Scientist: An arginine in a loop of YqfC, a sporulation protein from Clostridia, meets both chains of this antibody Fv.

The target sequence is: MADGIKKRFSDALDLPGDIVLNLPRVTITGSIAVFIENHRGIVEYASDRVRINTGAGALIVKGEDLLIKSLVADEVTIEGQLKSIEFED

The starting binder is: VH: EVQLVESGAEVKKPGSSVKVSCKASGGTFKRYAYSWVRQAPGQGLEWMGRILPEFGNTRYAQKFQGRVTITADESTSTAYMELSSLRSEDTAVYYCARISLERSLSALDYWGQGTTVTVSS VL: QSALTQPASVSGSLGQSVTISCTGTSSDLGDYTPVSWYQQHPGKAPNLMIYDSNRPSGVSNRFSGSKSGNTASLTISGLQAEDEADYYCSSYDSDAKGVFGGGTKLTVL

Here is the predicted structure of the unmutated complex.
């Protein structure tokens, strides 16, 4: 059936085994917190911007009074006044 | 005033380890990240790794993965870099440098004076 | 080799302008990865000059940085004798590990 994904409209739905593991999962709680899973590390951390590398490119969290509240393994929680979240191509 | 003071010069034999300290003053230690950068004689700057002391989170350059350990002690405001299995090619000046987590400066904005480590047989 | 390529040397005359390039040679360095520039005089620790096209407090406005695609540039206008130094670019790879360019020796004629 995984091989049949190509047949189910998934003519290219054969996902390499590691593609799902490369994608970050981003959970936003209102405009006050963001939780990011499966990231590849923090590149920039400032009160108005946090830049996190992921398998899908860099994720930039912009806002005011941003603070990393937890950083464990490949998970990070950022709290503050969130303004935008952008992926860099 | 921000100041990073590194431990003194060291002479080491091949196969041993060295641990360089970097004592920070001027601000809250855990509010910053700290990087280690080395420079062999006549060579360029080489990034070794960094730590976010509040979380114990580290990143190491692949070249040093398995040989380098970076730690921090918040009670003494001191970051440490330990390099094991030393070879003559590890002879260099080892710098600690700070990343400001305040607005506009998140690159290496303050540097220690450098610690000369000589590995000789 | 470094993933960031710089010319080994550049030169310019007093009062003129020079530009030092820094080109990423790896897809891991992405177009939007922040680039910083450091000045190092002989026997001294490096100094931060530019971060992501911003100039830290205390750095002369003769120094400016820009980036286009995978190439960052440091421009020094109004060259002075004390600008003679080694200059390094730095950035982060896709795993959030730091990288330095090989360095550029600036000679002021």
């Amino acid at each position: 059936m995984a091989d049949g994904i190509k047949k189910r409209f998934s003519d290219a739905l054969d996902l390499p085994g590691d593609i799902v593991l490369n994608l970050p999962r981003v959970t936003i709680t209102g405009s006050i917190a963001v939780f990011i899973e499966n990231h590849r590390g923090i590149v920039e951390y400032a009160s108005d911007r946090v830049r996190i590398n992921t398998g899908a490119g860099a994720l930039i969290v912009k806002g005011e009074d941003l603070l990393i509240k937890s950083l464990v393994a490949d998970e990070v929680t950022i709290e503050g006044q969130l303004k935008s979240i952008e992926f860099e191509d | 005033e921000v100041q990073l003071v590194e431990s003194g010069a060291e002479v080491k034999k091949p196969g041993s380890s060295v641990k360089v300290s970097c004592k920070a003053s001027g601000g809250t230690f855990k509010r910053y990240a700290y990087s280690w950068v080395r420079q062999a004689p006549g060579q360029g700057l080489e990034w070794m790794g960094r730590i976010l002391p509040e979380f114990g989170n580290t990143r190491y350059a692949q070249k040093f993965q398995g040989r380098v350990t970076i730690t921090a002690d918040e009670s003494t405001s001191t970051a440490y870099m330990e390099l094991s299995s030393l070879r003559s090619e590890d002879t260099a000046v080892y710098y600690c440098a700070r990343i400001s987590l305040e607005r506009s400066l998140s690159a290496l904005d303050y540097w220690g004076q450098g610690t000369t480590v000589t590995v000789s047989s | 080799q470094s993933a960031l390529t710089q010319p080994a040397s550049v030169s310019g005359s007093l009062g003129q302008s020079v530009t030092i390039s820094c080109t990423g040679t790896s897809s891991d360095l992405g177009d939007y990865t922040p680039v910083s520039w450091y000045q190092q005089h002989p026997g001294k620790a490096p100094n931060l000059m530019i971060y992501d096209s911003n100039r830290p407090s205390g750095v002369s406005n003769r120094f400016s940085g820009s980036k286009s695609g995978n190439t960052a540039s440091l421009t020094i206008s109004g060259l002075q004798a004390e600008d003679e130094a080694d200059y390094y670019c730095s950035s982060y790879d896709s795993d959030a590990k730091g990288v330095f360019g090989g360095g550029t020796k600036l000679t002021v004629l």

Colleague: That is target Arg40, numbering sequentially along each chain rather than by an antibody scheme. Every structure and binding outcome here comes from computation, not experiment. Target Arg40 forms a salt bridge with the binder's light Asp95 and hydrogen bonds with light Ser94 and heavy Arg59, while target Val43, Tyr45 and Leu71 offer packing surfaces.

Scientist: Call the best design so far the incumbent, and compare each trial with it. True or false: heavy arginine 59 to histidine with light aspartate 93 to serine would boost affinity.

Colleague: False; predicted affinity drops sharply. Heavy Arg59 hydrogen-bonds to target Arg40's backbone, and light Asp93's backbone to target Asn53. The variant has no reliable pose, and neither change can be singled out.

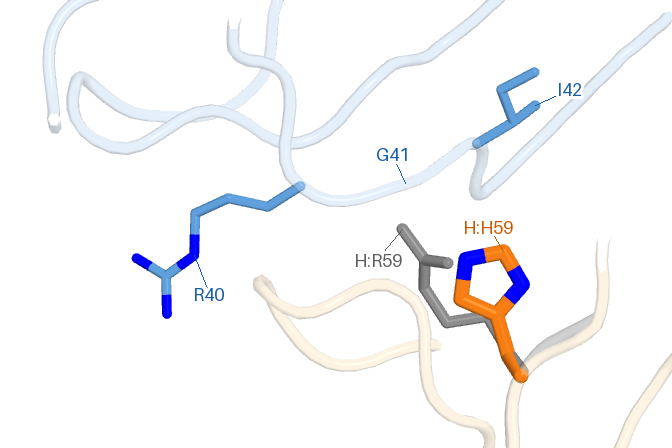
Heavy arginine 59 (gray) to histidine (orange), with target Arg40, Gly41 and Ile42 (blue). Throughout, dashed lines are the polar contacts of just the one model drawn; only those that persist from model to model count as bonds in the text.

Scientist: Is heavy leucine 52 to tyrosine expected to increase affinity?

Colleague: No; a large decrease is expected. The leucine only grazes target Leu71. A bulkier ring may not fit, though the variant cannot be placed with confidence.

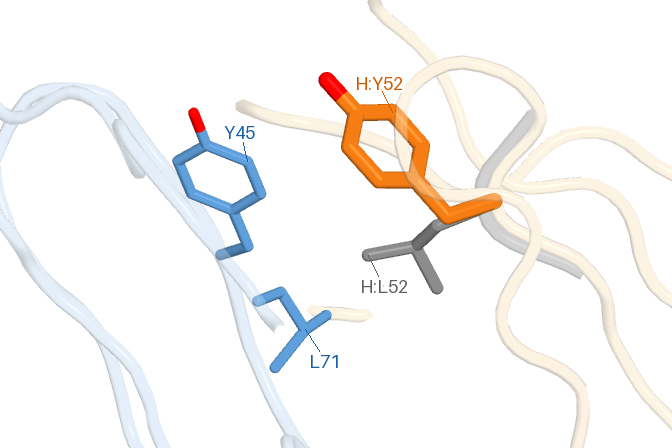
Heavy leucine 52 to tyrosine, with target Tyr45 and Leu71.

Scientist: Should I prioritize heavy arginine 59 to lysine with heavy leucine 101 to asparagine?

Colleague: No; predicted binding falls steeply, leaving no dependable pose. Polar asparagine may lose leucine's packing against target Tyr45, and lysine may miss target Arg40's backbone.

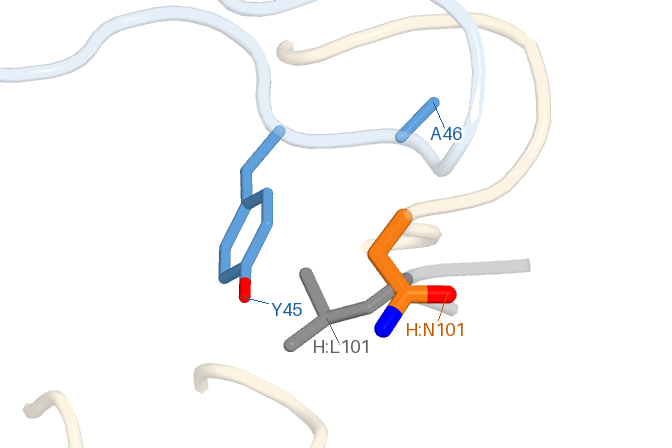
Heavy leucine 101 to asparagine, with target Tyr45 and Ala46.

Scientist: How would heavy arginine 103 to tyrosine with light alanine 96 to phenylalanine alter the interaction?

Colleague: It is predicted to weaken greatly. Light Ala96 lies against target Gly41, where a ring may lack room, while heavy Arg103 has no consistent contact. The new pose is uncertain, and either change could be responsible.

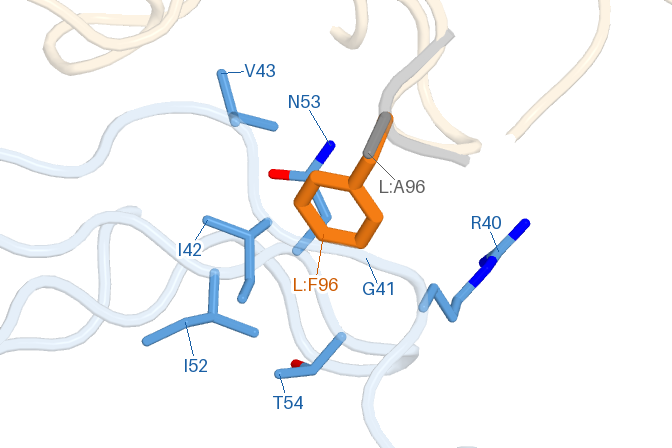
Light alanine 96 to phenylalanine, with target Arg40, Gly41 and Asn53.

Scientist: If we swap light proline 34 to tyrosine, does the binder hold on differently?

Colleague: Yes, its predicted hold weakens. The compact proline rests on target Val43 and Arg51. Tyrosine may disturb that fit or the loop's shape, but no clear pose emerges.

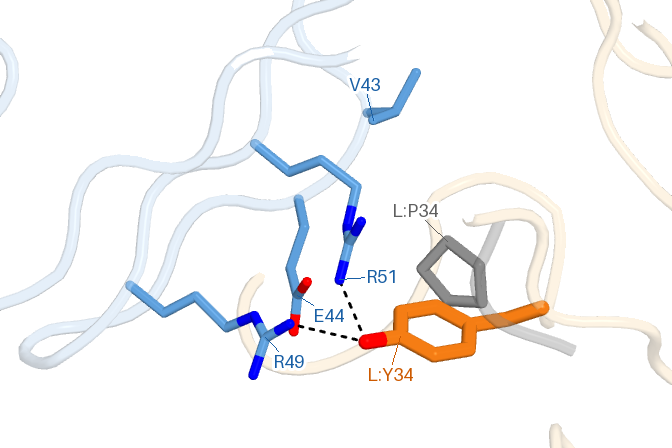
Light proline 34 to tyrosine, with target Val43 and Arg51.

Scientist: True or false: heavy arginine 103 to aspartate would boost affinity.

Colleague: False; computed affinity goes far down. The arginine has no stable target partner and the variant no trustworthy pose, so contacts don't explain it.

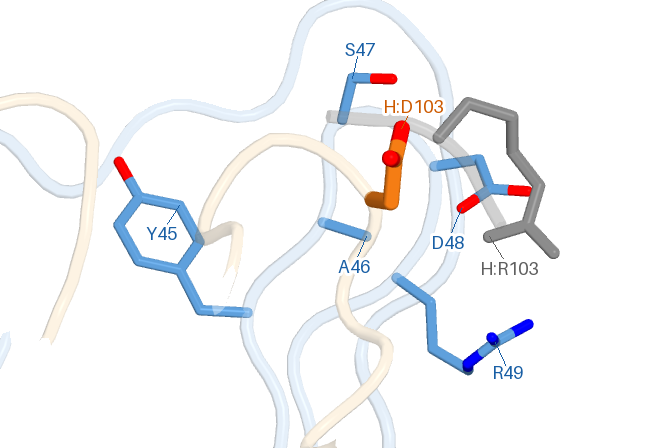
Heavy arginine 103 to aspartate, with target Tyr45, Asp48 and Arg49.

Scientist: Is light aspartate 31 to arginine with light serine 94 to lysine expected to increase affinity?

Colleague: Yes, an increase is expected, and this becomes the incumbent. Light Arg31 forms a salt bridge with target Asp89, where the aspartate has no lasting contact. Light Lys94 gives up serine's hydrogen bond to target Arg40 and only brushes it and target Asn53. Heavy Ser104 also meets target Glu44, and light Tyr32 trades target Glu88 for Gly57. The new charge pair plausibly helps, but the trial doesn't isolate it.

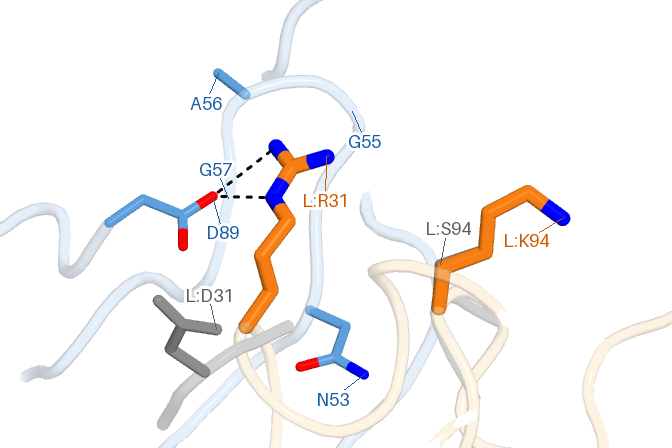
Light aspartate 31 to arginine and serine 94 to lysine, with target Asn53, Gly57 and Asp89.

Scientist: Should I prioritize heavy asparagine 57 to aspartate with heavy isoleucine 99 to serine?

Colleague: Yes; predicted binding rises, and both changes carry forward. Heavy position 57 still contacts target Leu71, and heavy 99 still has no steady partner, but the pose moves. Target Tyr45 gains packing from heavy Phe55 and a backbone hydrogen bond with heavy Leu101, and light Tyr32 regains target Glu88. Those gains may outweigh the losses, which include heavy Arg50's bond to target Ile42.

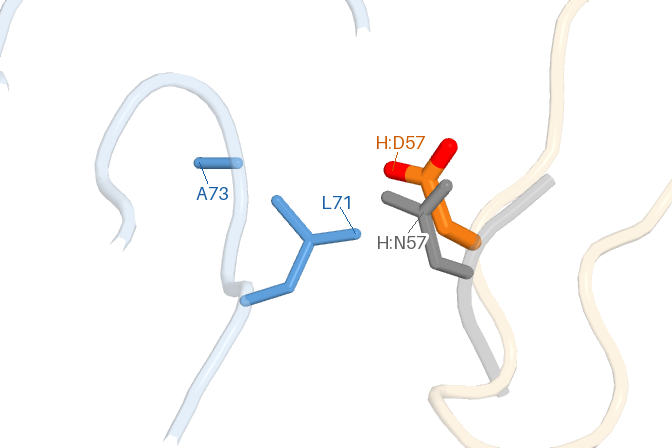
Heavy asparagine 57 to aspartate, with target Leu71 and Ala73.

Scientist: How would heavy leucine 105 to valine alter the interaction?

Colleague: It would strengthen it in the prediction, so valine joins the incumbent. Both residues touch target Val43 and pair with its backbone. The contacts don't distinguish them, though beta-branched valine favors an extended backbone, which may suit pairing with a strand.

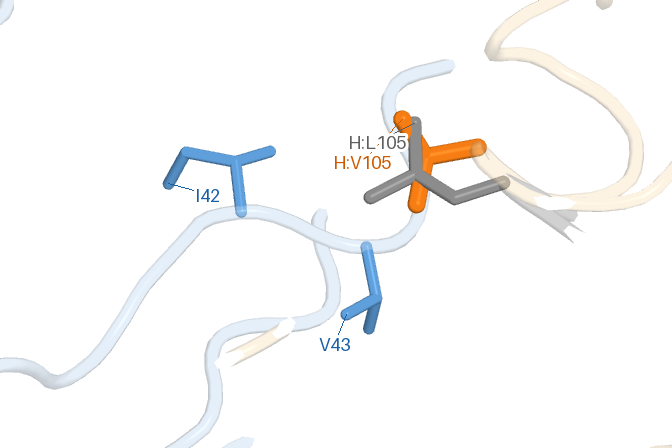
Heavy leucine 105 to valine, with target Ile42 and Val43.

Scientist: If we swap heavy arginine 59 to threonine, does the binder hold on differently?

Colleague: Not really; predicted binding is about the same, and the incumbent stays. The shorter threonine loses the hydrogen bond to target Arg40's backbone, suggesting that bond is dispensable here.

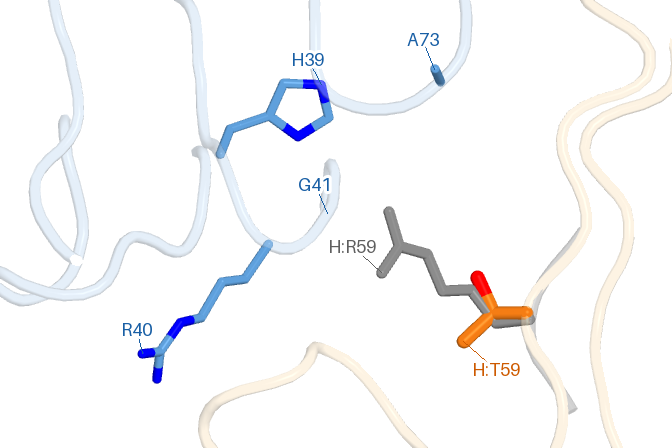
Heavy arginine 59 to threonine, with target His39, Arg40 and Gly41.

Scientist: True or false: heavy arginine 103 to glycine with light lysine 94 to arginine would boost affinity.

Colleague: False; modelled affinity goes down. In the incumbent, light Lys94 lies against target Arg40 and its backbone bonds to target Asn53. Light Arg94 bonds to target Gly55's backbone instead, still near Arg40's positive charge. Heavy position 103 touches the target only lightly either way, but heavy Leu101 loses its backbone bond to target Tyr45. Either change could contribute.

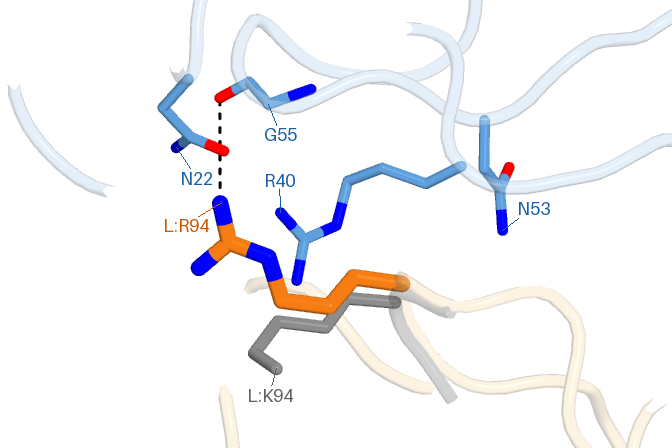
Light lysine 94 to arginine, with target Arg40, Asn53 and Gly55.

Scientist: Is light aspartate 93 to glycine expected to increase affinity?

Colleague: No; a large decrease is expected. The backbone bond to target Asn53 survives and other hydrogen bonds appear, so contacts don't account for it. Glycine may make the loop too flexible.

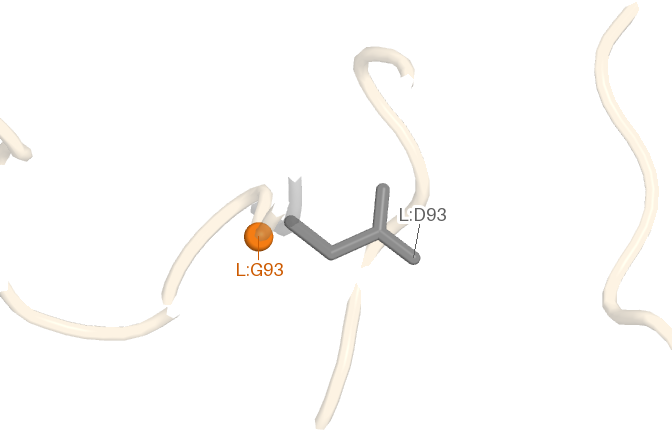
Light aspartate 93 to glycine, with no target residue near enough to draw.

Scientist: Should I prioritize light tyrosine 32 to phenylalanine?

Colleague: No particular reason; predicted binding is about level, so tyrosine stays. Either ring rests against target Glu88, suggesting the hydroxyl adds little.

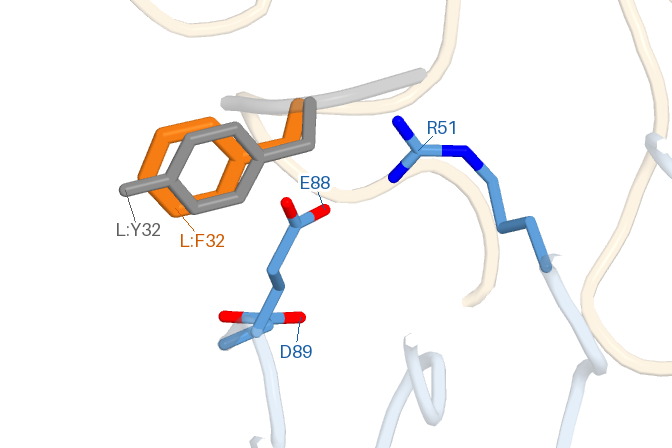
Light tyrosine 32 to phenylalanine, with target Arg51, Glu88 and Asp89.

Scientist: How would heavy glutamate 54 to methionine alter the interaction?

Colleague: It would weaken the modelled binding. Both residues merely skim target Tyr45, and light Lys94's charge no longer sits close to target Arg40. Neither observation explains the decline.

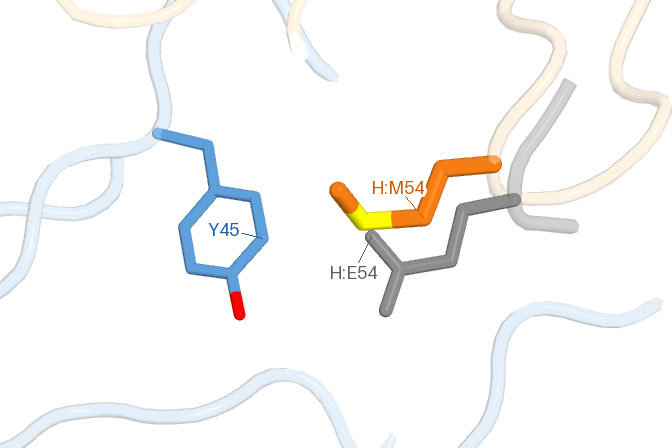
Heavy glutamate 54 to methionine, with target Tyr45.

Scientist: If we swap heavy leucine 101 to tyrosine and light tyrosine 92 to asparagine, does the hold differ?

Colleague: Yes, it is predicted to loosen. Heavy Tyr101 keeps leucine's packing and backbone bond with target Tyr45, but light Asn92 hardly reaches target Val43. Losing the ring against that hydrophobic residue is a plausible cause, though not isolated.

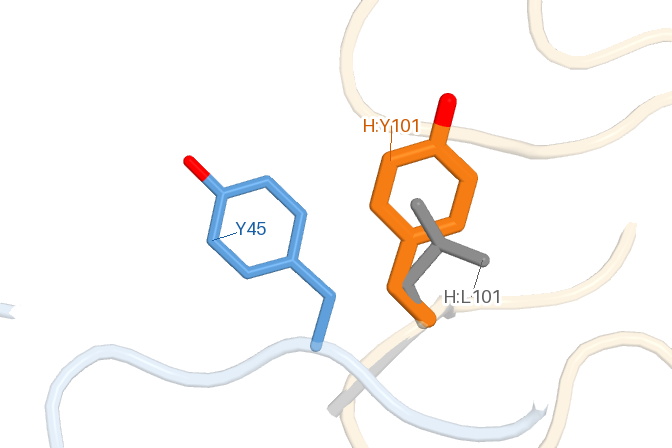
Heavy leucine 101 to tyrosine, with target Tyr45.

Scientist: True or false: heavy arginine 103 to glycine alone would boost affinity.

Colleague: False; predicted affinity falls. The arginine only grazes target Glu44. Glycine pairs with target Tyr45's backbone, but heavy Leu101 loses its bond and packing there, and light Lys94 its bond to target Asn53. Since tyrosine and aspartate variants also fare badly, the arginine may help set the loop's shape.

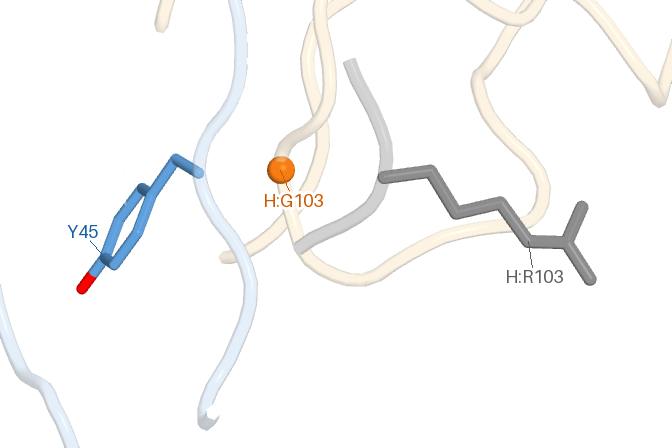
Heavy arginine 103 to glycine, with target Tyr45.

Scientist: Is light tyrosine 92 to aspartate with light aspartate 93 to glutamate expected to increase affinity?

Colleague: No; a steep decrease is expected. Light Glu93 keeps the backbone bond to target Asn53, while light Asp92 scarcely touches target Val43. A charge probably suits that nonpolar spot less than a ring does, but the glutamate may also cost something.

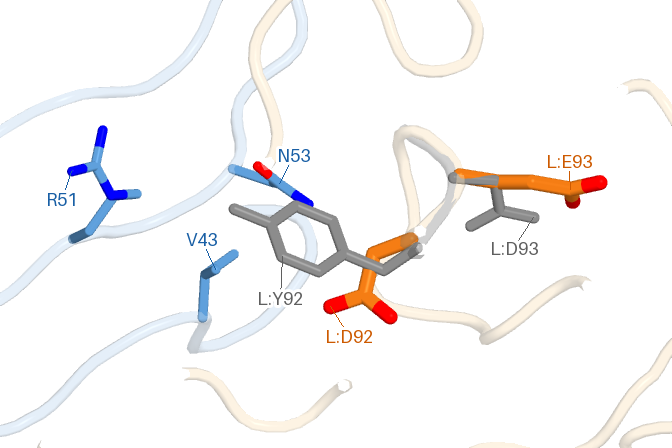
Light tyrosine 92 to aspartate and aspartate 93 to glutamate, with target Val43, Arg51 and Asn53.

Scientist: Should I prioritize heavy leucine 101 to arginine with light lysine 94 to serine?

Colleague: No; computed binding falls a long way. Heavy Arg101 gains a salt bridge with target Glu44 but forfeits both contacts with target Tyr45. Light Ser94 hydrogen-bonds to target Arg40 and drops the bond to target Asn53. The binder also moves, taking light Tyr92 off target Val43. The new polar contacts apparently cannot repay these losses.

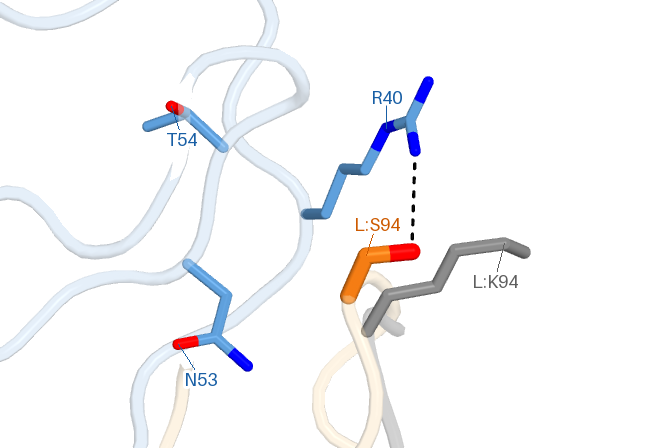
Light lysine 94 to serine, with target Arg40, Asn53 and Thr54.

Scientist: Which design is best overall?

Colleague: The incumbent carrying light Arg31 and Lys94 with heavy Asp57, Ser99 and Val105. It is predicted to bind far better than the start, with a confidently modelled interface, although light Arg31's salt bridge is not among its final contacts.

Its sequence is: VH: EVQLVESGAEVKKPGSSVKVSCKASGGTFKRYAYSWVRQAPGQGLEWMGRILPEFGDTRYAQKFQGRVTITADESTSTAYMELSSLRSEDTAVYYCARSSLERSVSALDYWGQGTTVTVSS VL: QSALTQPASVSGSLGQSVTISCTGTSSDLGRYTPVSWYQQHPGKAPNLMIYDSNRPSGVSNRFSGSKSGNTASLTISGLQAEDEADYYCSSYDKDAKGVFGGGTKLTVL

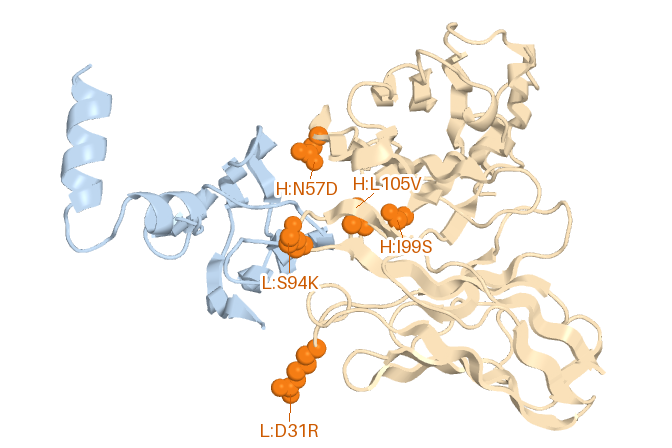
The final complex, with the target pale blue, the binder pale orange and changed side chains as orange spheres.

Scientist: So what does this target want from a binder?

Colleague: The predictions favor backbone pairing and nonpolar packing along the target strand from Val43 to Tyr45. That means valine at heavy 105 and an aromatic ring at light 92 against target Val43, with heavy Leu101 and Phe55 against target Tyr45. Heavy Phe55 also covers target Ile68 and Leu71. At the target's loop, the favored design keeps acidic light Asp95 for target Arg40 and small light Ala96 for target Gly41.

Heavy 59 tolerates threonine, and light 32 phenylalanine. The predictions disfavor bulky rings at heavy 52 and light 34, glycine at light 93, and the tested replacements of heavy Arg103 and Glu54, despite their sparse contacts. Paired changes also suggest avoiding bulk at light 96, and small polar or charged residues at light 92 and heavy 101.